# Designing a minibinder for ribonuclease VapC

The target is ribonuclease VapC from Actinomycetota.

Target sequence: MIVVDASAAVHLALRDALPRLGPHDAVAPSLLWSETTSAIRHLAWRGDLEQELAERTVRALAEAPIRREPPSSLSLDALRVAARLGWVRTYDAEYLALAERLEVPLLTLDARLSRTARELVGLVPPDSI

Starting binder, our first template: GDFSPETLRMFANYAFARRAVAKIAARRHGTSVLSAYSAVLANPELREIIEIGERGDRREFLRRLKELEARQ

Every structure and binding effect described here is predicted by computation, and none is measured in a laboratory.

## Phe3Lys and Leu34Lys

The binder's Phe3, in its opening loop, rests against target Ala6, Ser7, Glu35 and Ala39. Its Leu34, in helix 2, meets target Glu52 and Leu53. With lysine at both positions, is this a better binder, a worse one, or equivalent?

Prediction: A worse binder, so the template stays.

Lys3 only grazes the target. Lys34 forms a salt bridge with target Glu52, but binder Ser38 loses its hydrogen bond to target Arg56. The new charge pair probably cannot repay the lost packing.

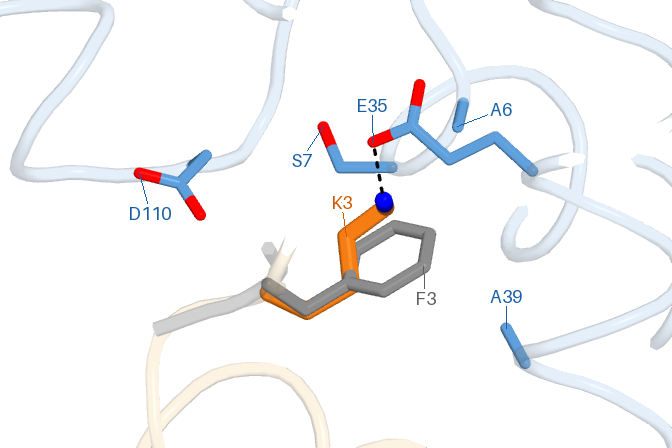
Phe3Lys beside target Ala6, Ser7, Glu35 and Ala39, with the old side chain gray, the new one orange and target residues blue. These views use one predicted model apiece and draw its polar contacts as dashes; some don't hold up in repeat predictions, and the text doesn't count them.

## Asp2Glu

Binder Asp2, in the same loop, forms a salt bridge with target Arg89. In what direction, if any, would Asp2Glu move binding?

Prediction: It stays about where it is, and we keep Asp2.

The longer glutamate reaches both Arg89 and Arg112 on the target, and the backbone of binder Gly1 bonds to target Glu35. Such contacts may be worth little where water competes for them.

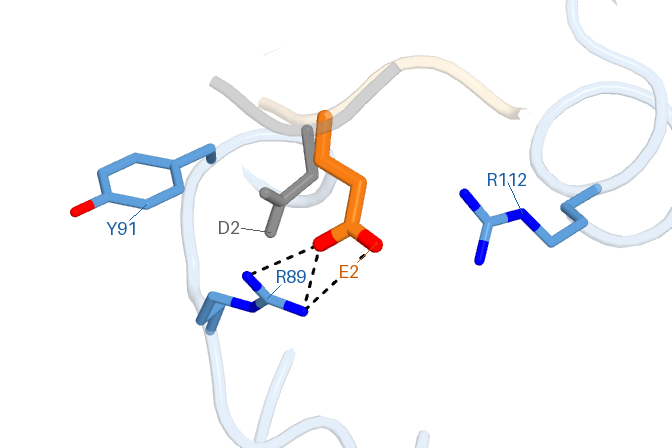
Asp2Glu with target Arg89, Tyr91 and Arg112.

## Phe11Asn, Tyr14Glu and Leu34Arg

In helix 1, binder Phe11 contacts target Ser7, Val10, His11, Leu14 and Leu43, while binder Tyr14 lies against target Leu14 and Arg15. Would Phe11Asn and Tyr14Glu, with Leu34Arg beside target Glu52 and Leu53, mature affinity?

Prediction: No, they erode it severely and are dropped.

The candidate has no reliably modelled bound position. Stripping two rings from a largely nonpolar patch is a plausible cause, though the three substitutions cannot be separated.

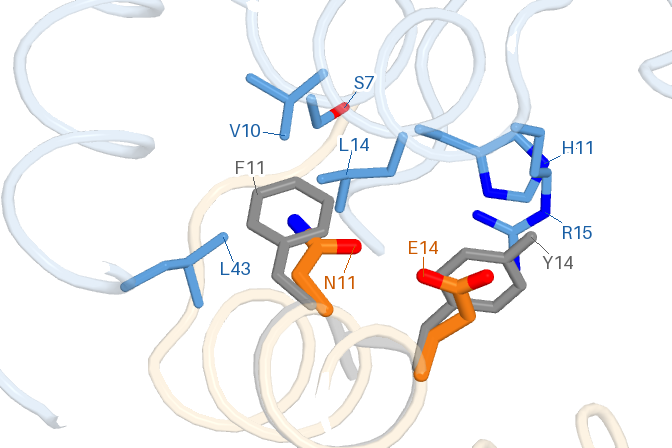
Phe11Asn and Tyr14Glu laid onto the template's pose, near target Val10, Leu14, Arg15 and Leu43.

## Ala12Val, Leu34Lys and Glu54Ile

On the binder, Ala12 in helix 1 brushes target Leu43, Arg46 and Asp48, Leu34 meets target Glu52 and Leu53, and Glu54 in helix 3 pairs with target Arg15. Should Ala12Val, Leu34Lys and Glu54Ile go forward?

Prediction: No; they seem to undermine binding badly.

The modelled complex is too uncertain to read. Isoleucine cannot keep the salt bridge, and valine may crowd a close approach, but both explanations are conjecture.

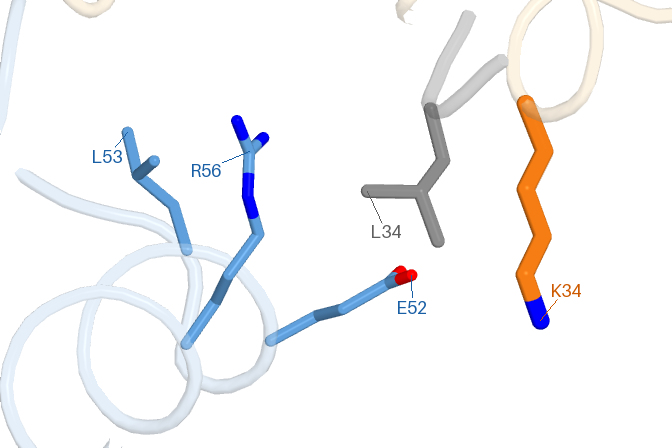
Leu34Lys with target Glu52, Leu53 and Arg56.

## Phe3Tyr, Leu34Gln and Tyr37Asn

Binder Leu34 and Tyr37 both lean from helix 2 onto target Leu53, while binder Phe3 covers the patch around target Ala6. Say we engineer in Phe3Tyr, Leu34Gln and Tyr37Asn. Gain, loss, or no real change?

Prediction: A loss, and the template stands.

Tyr3 keeps most of the old packing and Gln34 hydrogen-bonds to target Glu52, but Asn37 scarcely reaches target Leu53. Binder Phe11 and Ser38 also let go of target His11 and Arg56, respectively. Uncovering the target's leucine may contribute, as may the hydroxyl at position 3.

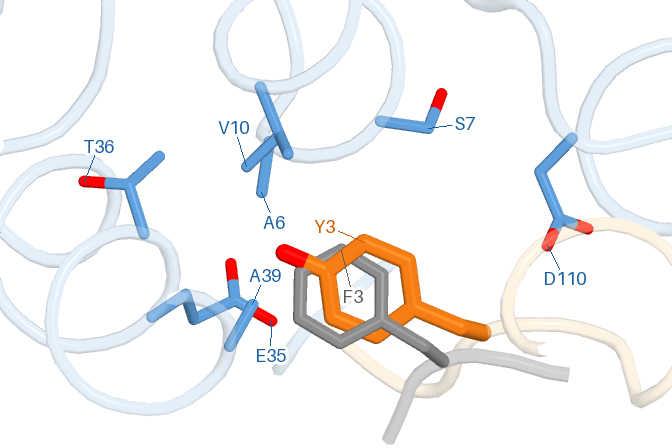
Phe3Tyr with target Ala6, Ser7, Glu35 and Ala39.

## Phe11Tyr

Binder Phe11 sits among target Ser7, Val10, His11, Leu14 and Leu43. Which way does affinity shift when Phe11Tyr adds a hydroxyl?

Prediction: Downward; affinity likely drops, so Phe11 stays.

Tyr11 bonds to the backbone of target Ser7 but no longer presses against target His11, while binder Leu8 settles onto target His42. Burying a hydroxyl in these greasy surroundings probably costs more than its bond returns.

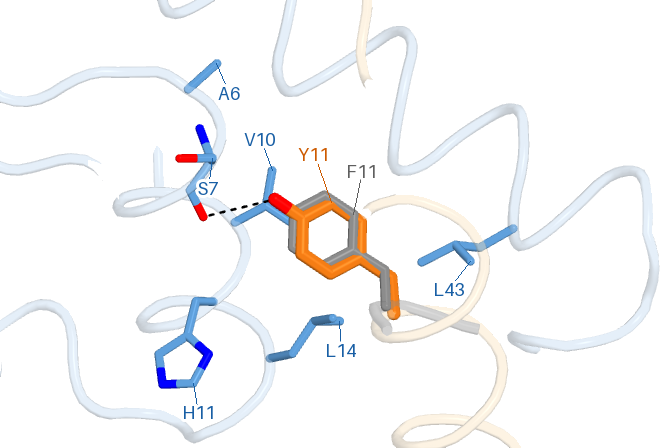
Phe11Tyr among target Ser7, Val10, His11, Leu14 and Leu43.

## Tyr14Phe, Leu34Glu and Tyr37Leu

Binder Tyr14 contacts target Leu14 and Arg15, and binder Leu34 and Tyr37 share target Leu53. Do Tyr14Phe, Leu34Glu and Tyr37Leu make a better, worse or equivalent binder?

Prediction: A worse binder, which we set aside.

Phe14 preserves the ring's contacts, so suspicion falls on helix 2. There Glu34 faces the like charge of target Glu52, Leu37 only skims target Glu50 and Leu53, and binder Ser38 loses its bond to target Arg56.

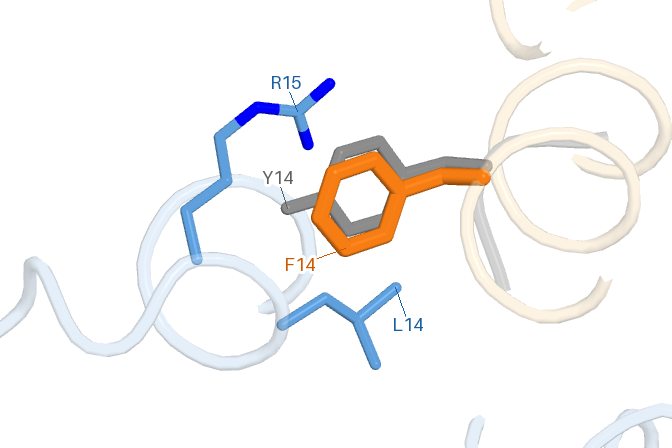
Tyr14Phe with target Leu14 and Arg15.

## Leu34Val

Leu34Val shortens the binder side chain lying against target Glu52 and Leu53. In what direction, if any, does binding move?

Prediction: It hardly moves, and the template keeps leucine.

Valine touches the same two residues, and binder Gly1 gains a backbone bond to target Glu35. A smaller nonpolar group apparently suffices here.

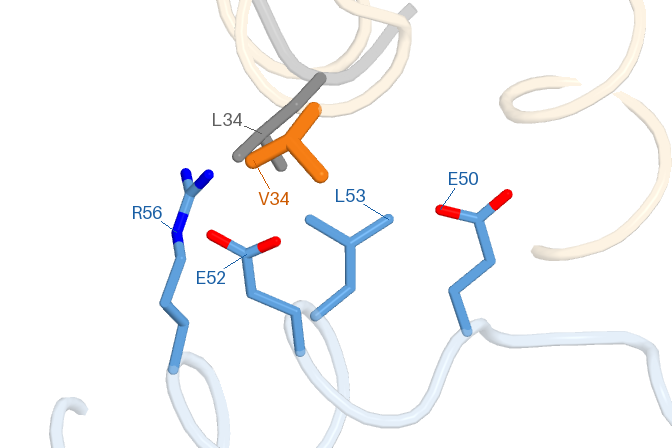
Leu34Val with target Glu50, Glu52, Leu53 and Arg56.

## Asn43Asp

Binder Asn43, in the loop between helices 2 and 3, has no lasting contact with the target. Would Asn43Asp count as affinity-maturing?

Prediction: No, affinity stays essentially flat, and we retain Asn43.

Aspartate finds no partner either, presumably being too distant to matter. The bond from binder Gly1 to target Glu35 appears again without evident benefit.

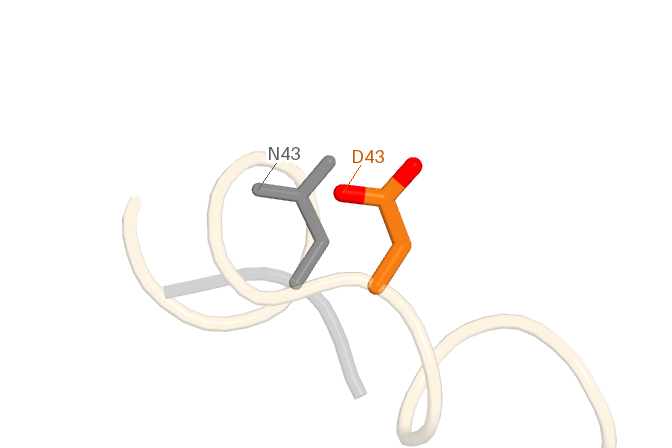
Asn43Asp, with no target residue near enough to draw.

## Leu8Tyr, Phe11Met and Ser38Asn

In helix 1, binder Leu8 just reaches target His42 and binder Phe11 fills the patch around target Val10. In helix 2, binder Ser38 hydrogen-bonds to target Arg56. Should Leu8Tyr, Phe11Met and Ser38Asn go forward?

Prediction: Yes; they seem to boost binding, and this candidate becomes the template.

Tyr8 rests against target His42, Met11 fits among target Ser7, Val10, Leu14 and Leu43, and Asn38 keeps the hydrogen bond. Nearby contacts shift: binder Tyr37 gains target Arg56, while binder Leu34 leaves target Leu53. Tyrosine's reach and methionine's flexibility may both help, but no substitution earns the credit alone.

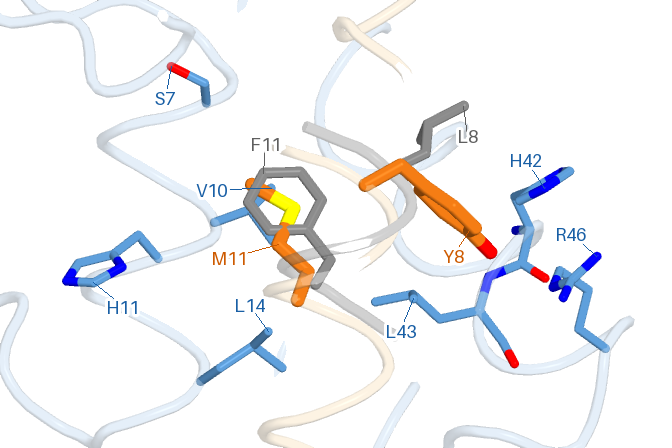
Phe11Met and Leu8Tyr with target Ser7, Val10, Leu14, His42 and Leu43.

## Phe3Tyr

In this template, binder Phe3 nestles against target Ala6, Ser7 and Ala39. Say we introduce Phe3Tyr by itself. Gain, loss, or no real change?

Prediction: A large loss, so phenylalanine remains.

Tyr3 keeps those neighbours and bonds to the backbone of target Ala6. Binder Asp2 and Ala15 gain contacts too, though binder Met11 loses target Leu14. The contacts do not explain so large a drop; perhaps the site accommodates a hydroxyl only with strain.

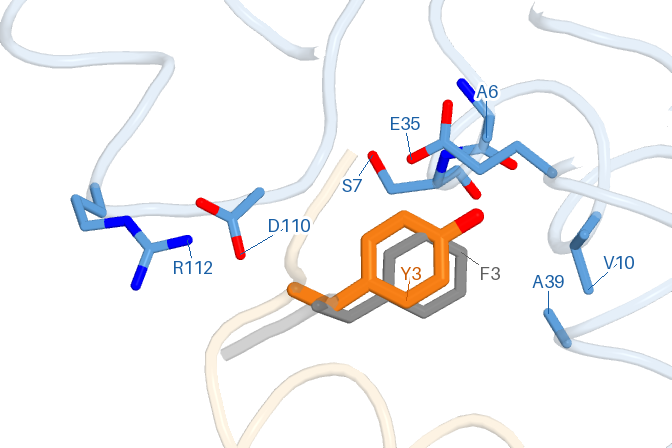
Phe3Tyr with target Ala6, Ser7, Val10 and Ala39.

## Ser4Arg and Ala15Asp

The binder's loop residue Ser4 hydrogen-bonds to target Asp110 through both backbone and side chain. Its Ala15, in helix 1, lightly touches target Asp48 and Leu49. Which way do Ser4Arg and Ala15Asp shift affinity?

Prediction: Steeply downward, and neither is kept.

No dependable bound arrangement emerges. Arginine may be too long to reproduce serine's close bonding despite its attractive charge, and aspartate may repel target Asp48.

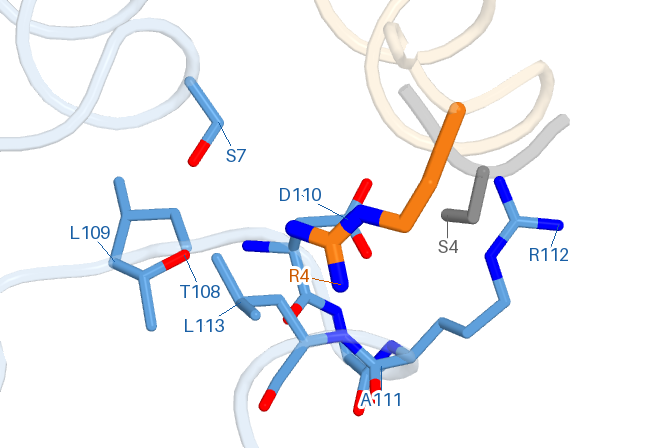
Ser4Arg laid onto the template's pose, near target Ser7, Asp110 and Arg112.

## Met11Leu, Ala12Arg and Ala15Arg

Binder Met11 occupies the patch around target Val10, binder Ala12 touches target Asp48, and binder Ala15 grazes target Asp48 and Leu49. How do you rate Met11Leu, Ala12Arg and Ala15Arg: better, worse, or equivalent?

Prediction: A far worse binder, leaving the template unchanged.

Leu11 trades target Ser7 for His11. The binder's new Arg15 pairs with target Glu50, but its Arg12 lands near the positive target Arg46, and its Arg19 and Tyr37 lose packing. Repulsion and bulk plausibly outweigh the salt bridge.

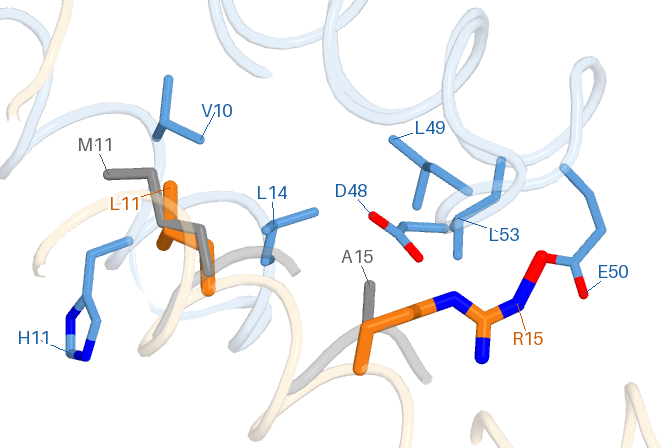
Met11Leu and Ala15Arg with target Val10, Leu14, Leu49, Glu50 and Leu53.

## Arg19Ile

Binder Arg19, in helix 1, bonds to the backbone of target Gly47 and lies along target Glu50. Where, if anywhere, would Arg19Ile move binding?

Prediction: Sharply downward, so isoleucine is discarded.

Ile19 sits against target Glu50 and Leu53, and binder Lys23 gains a salt bridge to that glutamate. The backbone bond is gone, but the contacts alone leave the size of the drop unexplained. A branched, greasy side chain may fit poorly beside this acidic loop.

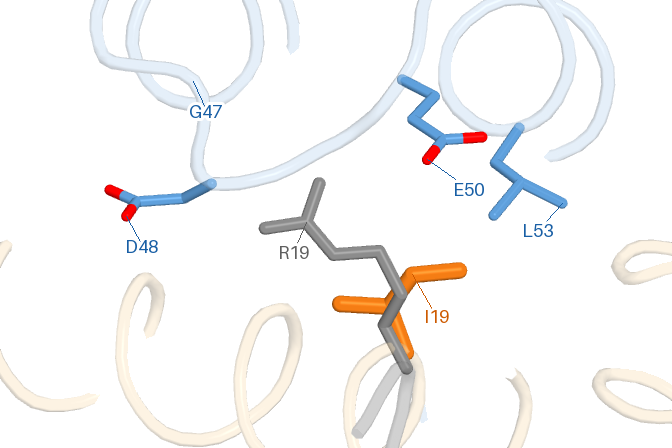
Arg19Ile with target Gly47, Asp48, Glu50 and Leu53.

## Arg19Ser

Take the same binder arginine, touching target Gly47 and Glu50. Would Arg19Ser be an affinity-maturing substitution?

Prediction: Yes, it matures affinity, and the template takes it on.

Serine itself makes little contact. However, binder Phe16 now bonds backbone to backbone with target Asp48, binder Ala15 meets target Leu49, and binder Lys23 pairs with target Glu50. Isoleucine also permits that salt bridge, so the likelier advantage is that a small residue lets helix 1 settle against the target's loop.

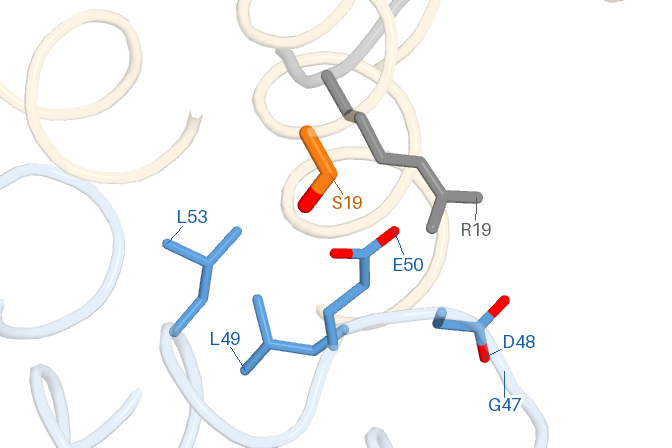
Arg19Ser with target Gly47, Asp48, Leu49, Glu50 and Leu53.

## Val33Leu and Leu46Glu

Neither binder Val33, in helix 2, nor binder Leu46, in helix 3, touches the target consistently. Should Val33Leu and Leu46Glu go forward?

Prediction: Yes; they seem to strengthen binding, and both enter the template.

Leu33 reaches target Glu50, Glu52 and Leu53. Binder Ala15 gains target Leu14, while binder Leu34 releases target Glu52. Glu46 remains off the interface, so leucine's extra reach is the likelier cause, although it is not tested alone.

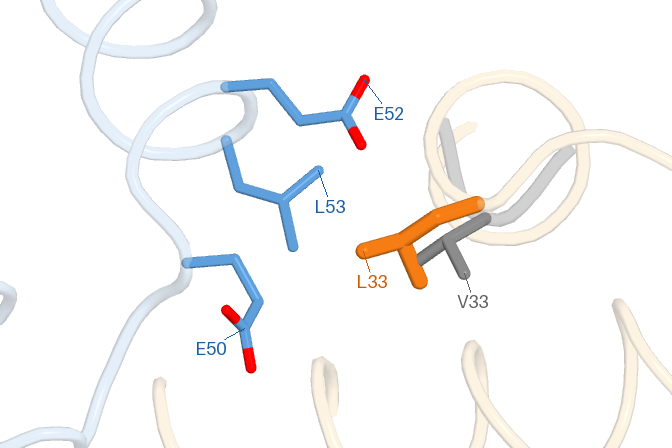
Val33Leu with target Glu50, Glu52 and Leu53.

## Asp2Asn and Arg18Phe

Binder Asp2 now bonds through its backbone to target Arg112. Binder Arg18, in helix 1, bonds to the backbone of target Leu14 and pairs with target Asp16, though it lies near the positive target Arg56. Say we engineer in Asp2Asn and Arg18Phe. Gain, loss, or no real change?

Prediction: A loss, and we keep the template.

Asn2 rests on target Glu35 and Phe18 on target Leu53, while binder Thr7 loses its bond to target Asp110. Arginine's polar contacts may be worth more than relief from its repulsion.

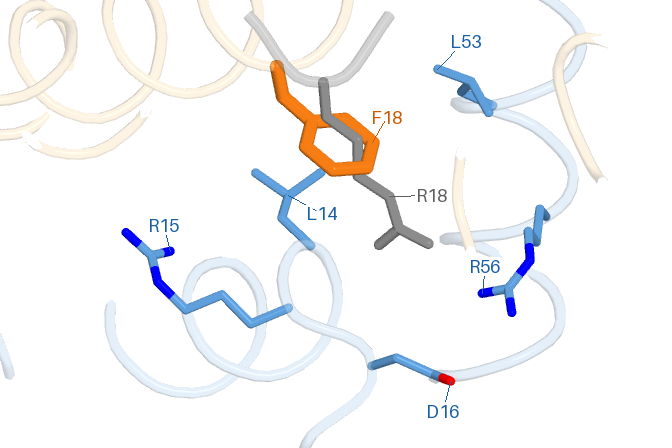
Arg18Phe with target Leu14, Asp16, Leu53 and Arg56.

## What VapC asks of a binder

The best design carries Leu8Tyr, Phe11Met, Arg19Ser, Val33Leu, Ser38Asn and Leu46Glu. It is predicted to bind far better than the starting binder, with a confidently modelled interface.

Final sequence: GDFSPETYRMMANYAFARSAVAKIAARRHGTSLLSAYNAVLANPEEREIIEIGERGDRREFLRRLKELEARQ

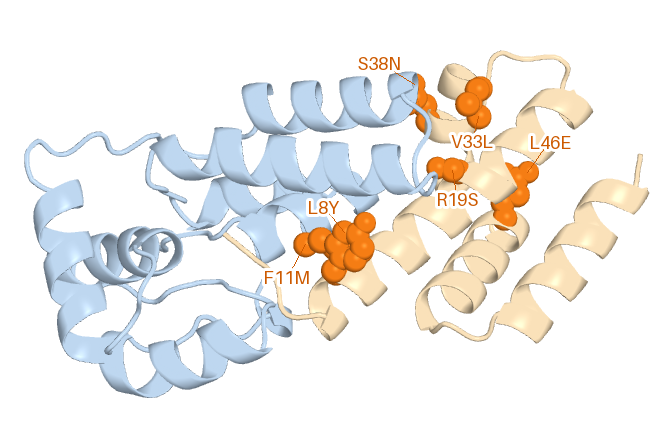
The final complex, with the target pale blue, the binder pale orange and side chains that differ from the start as orange spheres.

The predictions favor nonpolar side chains at binder positions 3 and 11: phenylalanine against target Ala6, Ser7 and Ala39, and methionine or phenylalanine near target Val10. Binder Tyr8 and Tyr14 extend the packing to target His42 and Leu14, respectively, while binder Leu33 and Tyr37 cover target Leu53. Leucine or valine serves at binder position 34.

Around this packing, the favored design holds target Asp110 with binder Ser4 and Thr7, and target Arg56 with binder Asn38. Its Arg18, Lys23 and Glu54 meet opposite charges on target Asp16, Glu50 and Arg15, in that order. Small residues at binder positions 12, 15 and 19 appear to leave room for the loop around target Asp48.

The predictions argue against tyrosine at binder positions 3 and 11 and isoleucine at 19. Less certainly, because these substitutions come in combinations, they also disfavor charge at 12 and 15 and polar side chains at 34.